Target, Fas apoptotic inhibitory molecule 1: MTDVVAKWDVAMADGVHQVQFEHGTTSGKRVIIVDGKEILRKNWMFRLVGQETFNVGSQKATVHIEAVSGFQYEYTLEVGGKPLKKFVENRKKTAKVWTLLLDGIETRIVLEKDTMEVWVNGEVVETAGEFDDDGTVTHFTWGNHACYIQAVSSGKKREGIVHSLIIDGNEITESLE

Starting minibinder: QESEYSERELKKFAFRAWNIGNDNPEALKAFARREGISEEQLYEALTEYSGLSAKMIQRILDRLARDNQ

Predicted structure:
């Protein structure tokens, strides 16, 4: 629509959330849509700049509206108290994500490295962890599929742990998000 | 304050300490604080459940002891 001024993707453990912002530069209208659902509407605002705070999954998000040159506005998103870019950078360090088709169904698997929780399509799944000769293995099931994440120390200083997802004996290539 | 932990809990501590400790010492410290686990308890758990050498276990504990002072 003509009033949509910003769209952002916010990748989290439970899914990739879409945030859409509408702004009326004359009326001061503000509409926030998260995952296709309208969560905030103000049809008129005296102030044409400012901010709106709302929830995205388990995080608080804030849209900022700032005037750039008196004719144009800048729209930015904060998530968890950080600019979106910083939030995304932190997610890359703390999570591993795999996407694939299982039985024709798009499946997103997330390992949260800080907790070792595994999420599949937005659900935390039960896991069983064990040590092996080269590191650890995190077992879980999804439907009739036997899954595990193998974590192996790279042996290199600062390289950290290498994670591999195996489903029914096949290694799944990590996804970029 | 230290508390007594079940075998299952100790295995989870060793498992998470190994997985977290190489990548994110601040997350490992936060975990240890939430659970009230000492370095001695982690050493014992890693020795019992990981199969790692004493040298490797000490390496993990050294990362835990590194302070974000």

The site is a patch of strands carrying the target's M116, F131, T136, A151, V152 and I161, bordered by loops that hold the charged K113, D114 and R158. The 69-residue binder meets it mainly through its first helix and the following loop; every residue numbered above 69 belongs to the target. All structures and binding changes here are computed, and none is confirmed by measurement. Each candidate is built on and compared with the reference, the best design up to that point.

The first candidate is F15W. In the first helix, F15 lies against the target's M116, G129, E130, F131 and T136. The F15W form is predicted to perform worse than the reference. It cannot be placed reliably on the target, perhaps because the indole outgrows a space that suits a phenyl ring.

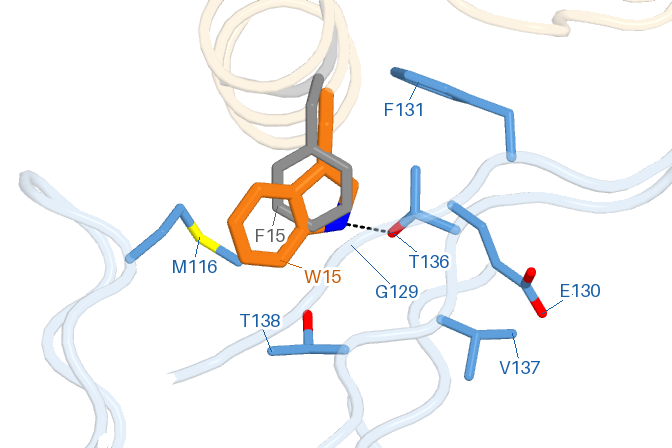
F15W beside the target's M116, F131 and T136, with the old side chain gray, the new one orange and target residues blue. Throughout, dashed lines are the polar contacts of just the one model drawn; the description keeps to bonds found in a majority of the models.

A27D alters a second-helix alanine that touches the target's D114. Owing to this swap, the modelled complex weakens. No dependable pose emerges; a larger, acidic side chain plausibly crowds and repels D114.

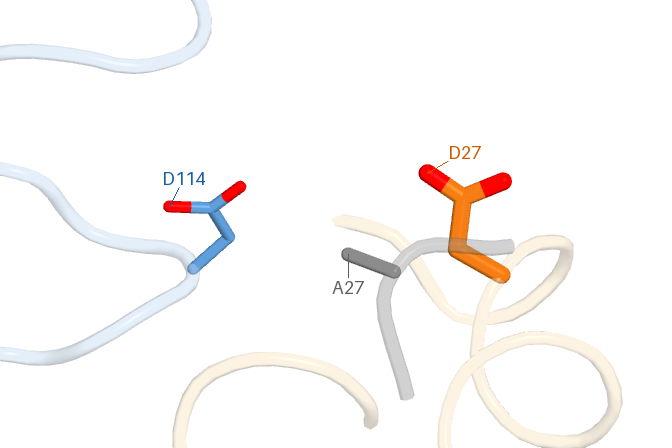
A27D beside the target's D114.

D23Q replaces a loop aspartate that forms a salt bridge with K113, touches I161 and hydrogen-bonds to its backbone. Under this variant, the predicted interaction is essentially unaffected, and the reference stays. Q23 keeps only the side-by-side contact with I161, so the two polar links seem to contribute little overall.

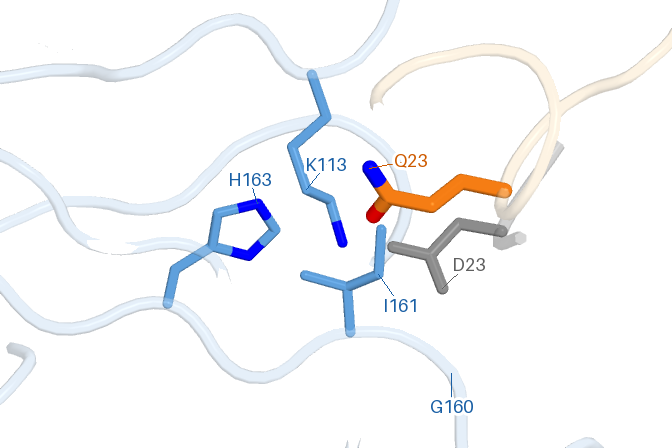
D23Q with the target's K113, I161 and H163.

F15Q puts an amide in place of the ring that spans M116 and F131. The swap weakens predicted affinity and leaves the binding geometry uncertain. Taken with F15W, this suggests that both shape and nonpolar character matter here.

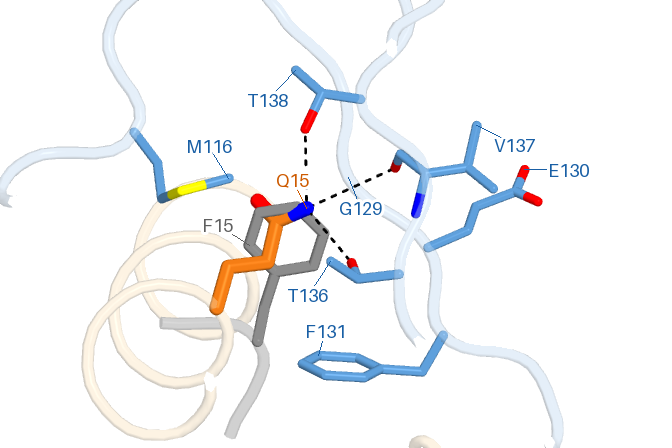
F15Q among the target's M116, F131 and T136.

W18F changes the first-helix tryptophan that covers F131, G135, T136, A151, V152 and I161. It yields a binder expected to grip more firmly, and this becomes the reference. F18 keeps all those partners except F131. As the binder repositions, R16 reaches M116 and the D114 backbone and N19 hydrogen-bonds to H163, while N22 and D23 leave I161. The smaller ring probably lets the helix seat better.

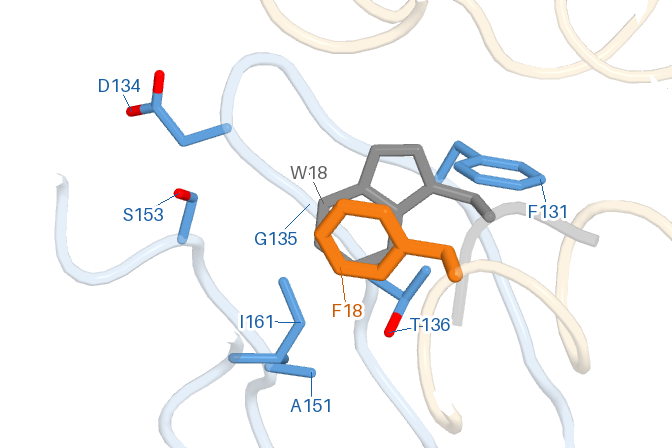
W18F with the target's F131, T136, A151 and I161.

N22Q lengthens a loop residue that now has no lasting target contact. The predicted effect is much stronger binding, and the swap is carried forward. Q22 hydrogen-bonds to S153 and rests against I161, and N24 bonds to D114, although R16 loses its new contacts. The extra methylene apparently brings the amide within reach of the target.

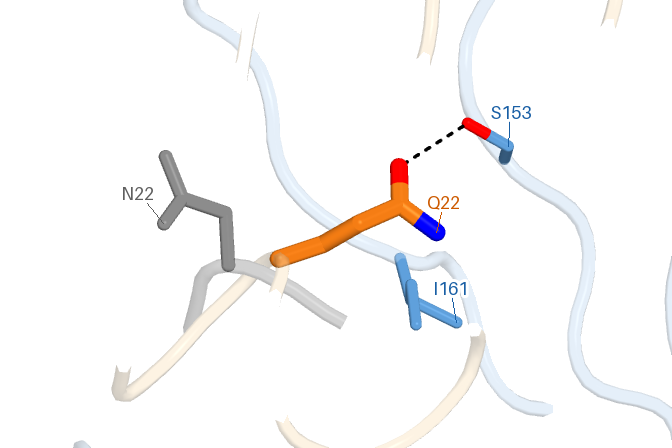
N22Q with the target's S153 and I161, the old binder overlaid on the new pose.

Next comes F18Y/L52F/R63S. F18 sits in the patch around A151 and I161, the loop residue L52 touches F131, and R63 in the fourth helix bonds to the K157 backbone. This form is predicted to perform far worse than the reference, with no trustworthy pose. A buried hydroxyl at 18 or crowding at 52 could be responsible, but the swaps cannot be separated.

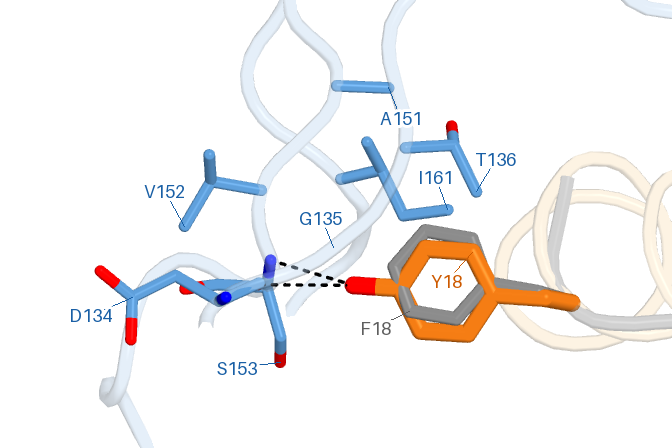
F18Y among the target's T136, A151, S153 and I161.

In F15L/I20H/I60S, the original residues are F15 against M116 and F131, I20 against D114 and T115, and I60, which grazes S153. Owing to these swaps, the modelled complex weakens sharply and has no well-defined arrangement. Losing the ring at 15 fits the earlier results, though either isoleucine may also matter.

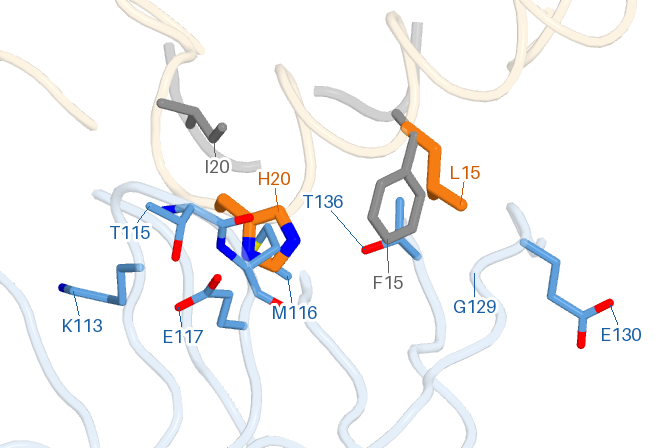
F15L and I20H, overlaid on the earlier pose, near the target's K113, T115, M116 and T136.

R59K/R63A/R66A changes three arginines near the binder's C-terminus. R59 and R63 bond to the backbones of S154 and K157, while R66 touches R158 and lies close to the positive charges of both K157 and R158. Under this variant, interaction is predicted to be favored, and it becomes the reference. None of the new residues holds a steady contact. R16 regains the D114 backbone, and F18 leaves F131 and S153. Relief of charge repulsion may outweigh the lost hydrogen bonds, but no single swap can be credited.

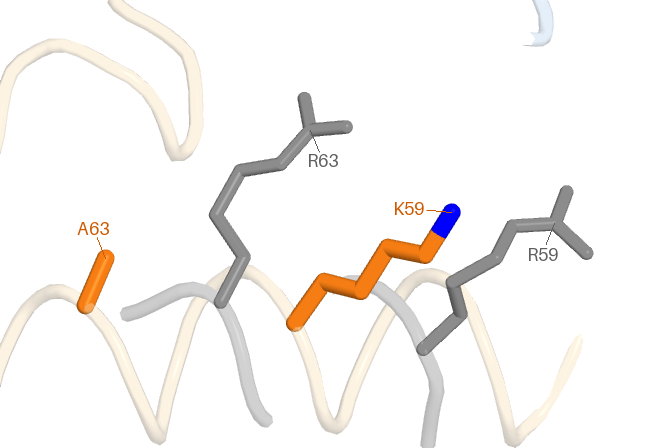
R63A and R59K, the old binder overlaid on the new pose, with no target residue near enough to draw.

A14I enlarges a first-helix alanine that touches F131. The swap greatly weakens predicted affinity, and the binder finds no convincing placement. A branched side chain probably holds the helix away from the target's ring.

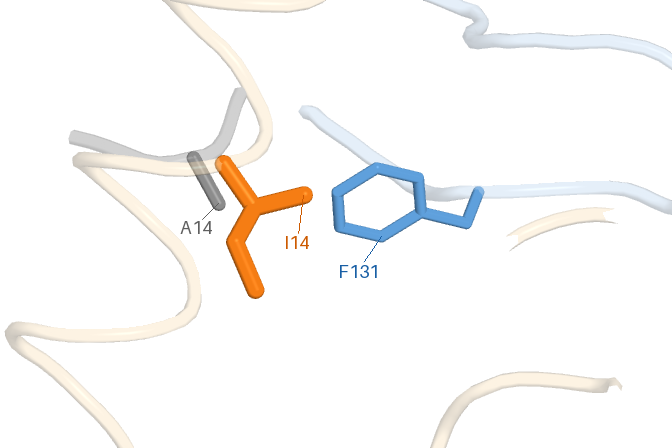
A14I beside the target's F131.

D23E extends the aspartate, which in this reference touches G160. It yields a binder expected to grip far less firmly. E23 forms a salt bridge with K113 and meets I161, and R8 and K12 pair with E126. However, the binder moves, parting A14 from F131, F15 from M116 and R16 from D114. The added ion pairs apparently do not repay that displacement.

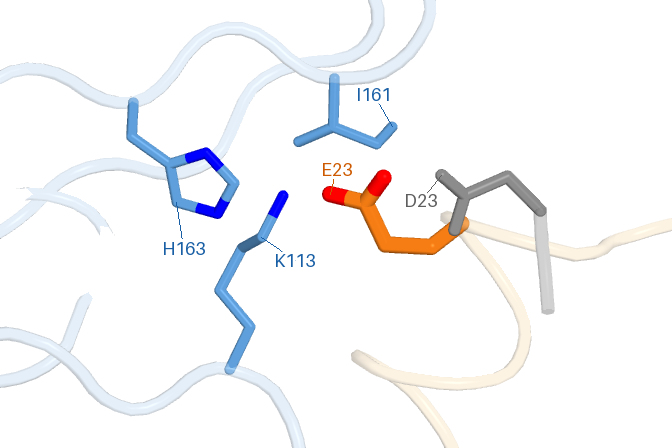
D23E with the target's K113, I161 and H163, the old binder overlaid on the new pose.

F13L/D23E/I60L combines that swap of the G160 neighbor with changes to two residues that make no steady target contact. The computed effect is much weaker binding. Neither leucine engages the target. E23 again pairs with K113, and the displaced binder again loses the contacts of A14 with F131 and F15 with M116. The resemblance to D23E alone suggests the same cause.

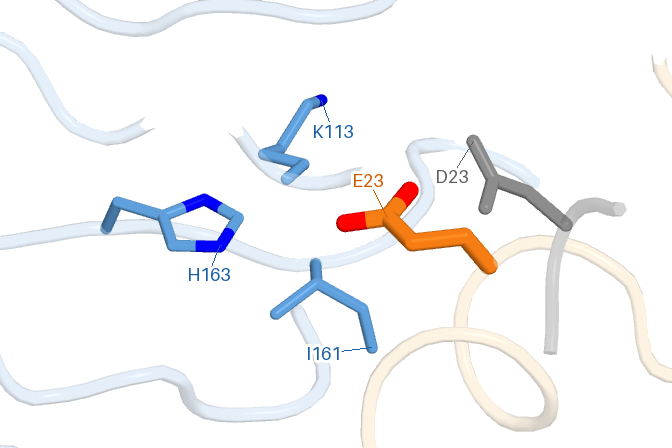
D23E within the triple swap, near the target's K113, I161 and H163, the old binder overlaid on the new pose.

A14P/D23V/M56Q replaces A14 against F131, D23 against G160, and M56, which brushes S153 from the fourth helix. This form is predicted to perform far worse than the reference, and its position is unresolved. Proline may disrupt the first helix, although the other swaps could contribute.

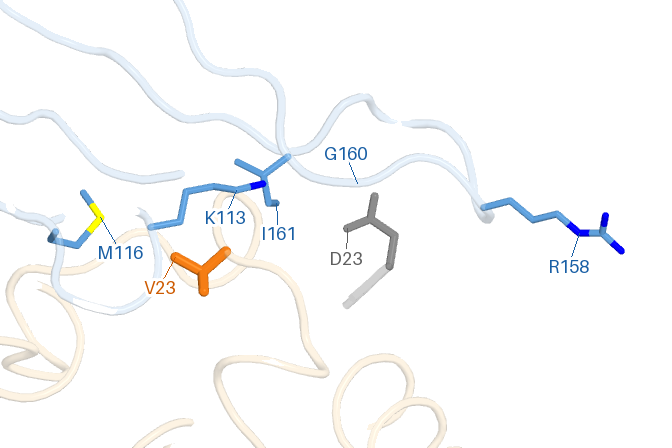
D23V, overlaid on the earlier pose, near the target's K113, G160 and I161.

A27L revisits the second-helix alanine, now in faint contact with T94. Owing to this swap, the modelled complex weakens greatly and lacks a reliable pose. Since acidic and nonpolar replacements both fare poorly, limited room is the simplest shared explanation.

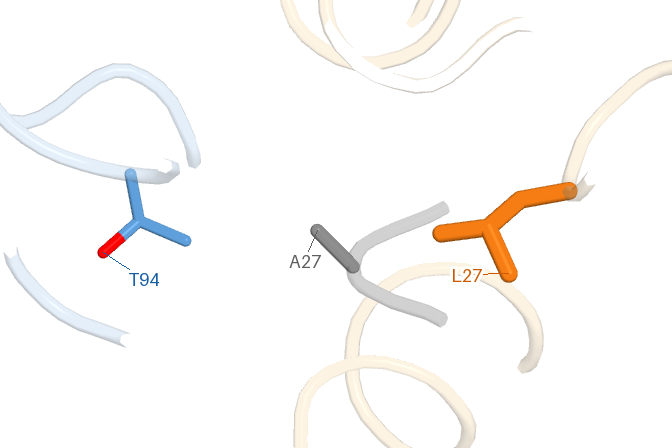
A27L, overlaid on the earlier pose, beside the target's T94.

F18W restores tryptophan where F18 covers G135, T136, A151, V152 and I161. Under this variant, the predicted interaction is strongly disfavored. W18 adds F131 to those partners, but R16 loses D114, T115 and M116. This mirrors W18F and suggests that the larger ring gains contact at the expense of the helix's overall fit.

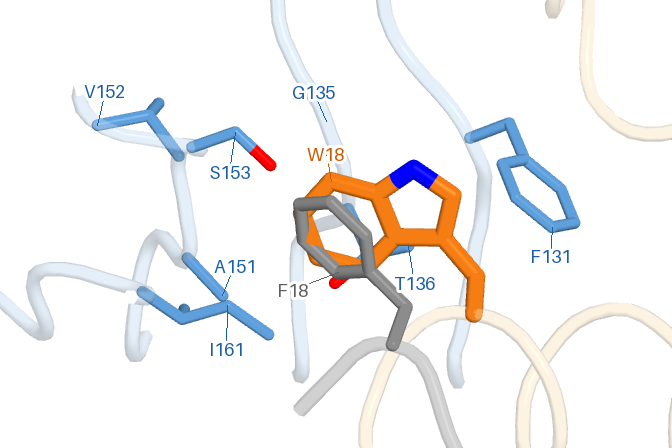
F18W among the target's F131, T136, A151 and I161.

I20V shortens the first-helix isoleucine lying against K113 and D114. The swap greatly weakens predicted affinity. V20 only skims those residues, A14 loses F131 and N24 loses its bond to the K93 backbone, while S53 gains backbone bonds at D133. Isoleucine's extra carbon seems to help seat this end of the helix.

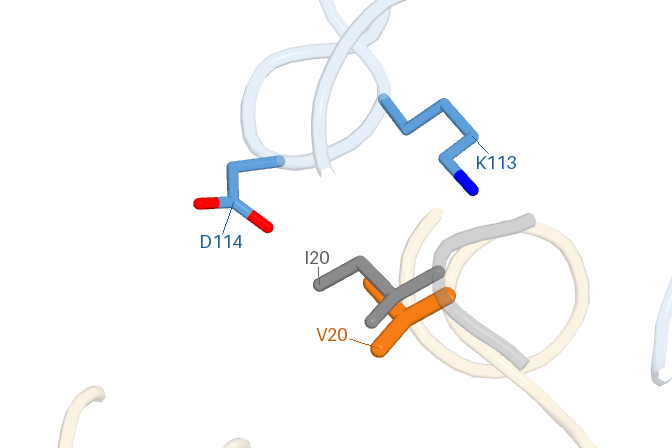
I20V beside the target's K113 and D114.

The best design overall is W18F/N22Q/R59K/R63A/R66A, predicted to bind far better than the start, with a confidently modelled interface.

Its sequence: QESEYSERELKKFAFRAFNIGQDNPEALKAFARREGISEEQLYEALTEYSGLSAKMIQKILDALAADNQ

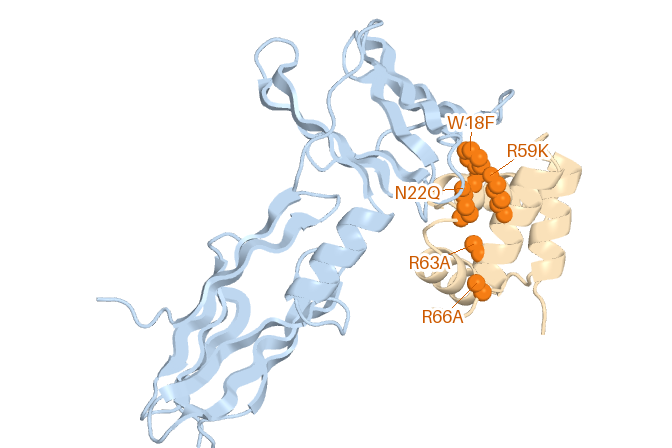
The whole final complex, with the target pale blue, the binder pale orange and side chains that differ from the start as orange spheres.

The predictions favor a closely fitted first helix: small alanine at 14 against the target's F131, phenylalanine at 15 across M116 and F131, phenylalanine at 18 over A151, V152 and I161, and isoleucine at 20 beside K113 and D114. Glutamine is preferred to asparagine at 22, where it bonds to the E159 backbone in the final model. The binder's R16, N19 and R34 add polar links to D114, T136 and H163, and S50 and L52 flank F131, though none of these is tested alone. Less positive charge facing the target's K157 and R158 also appears helpful.

The models argue against extra bulk at 14 and 27, tryptophan at 15 or 18, glutamine at 15, valine at 20 and glutamate at 23. On this target, a new salt bridge or a wider contact appears to be worth little if it unseats the first helix.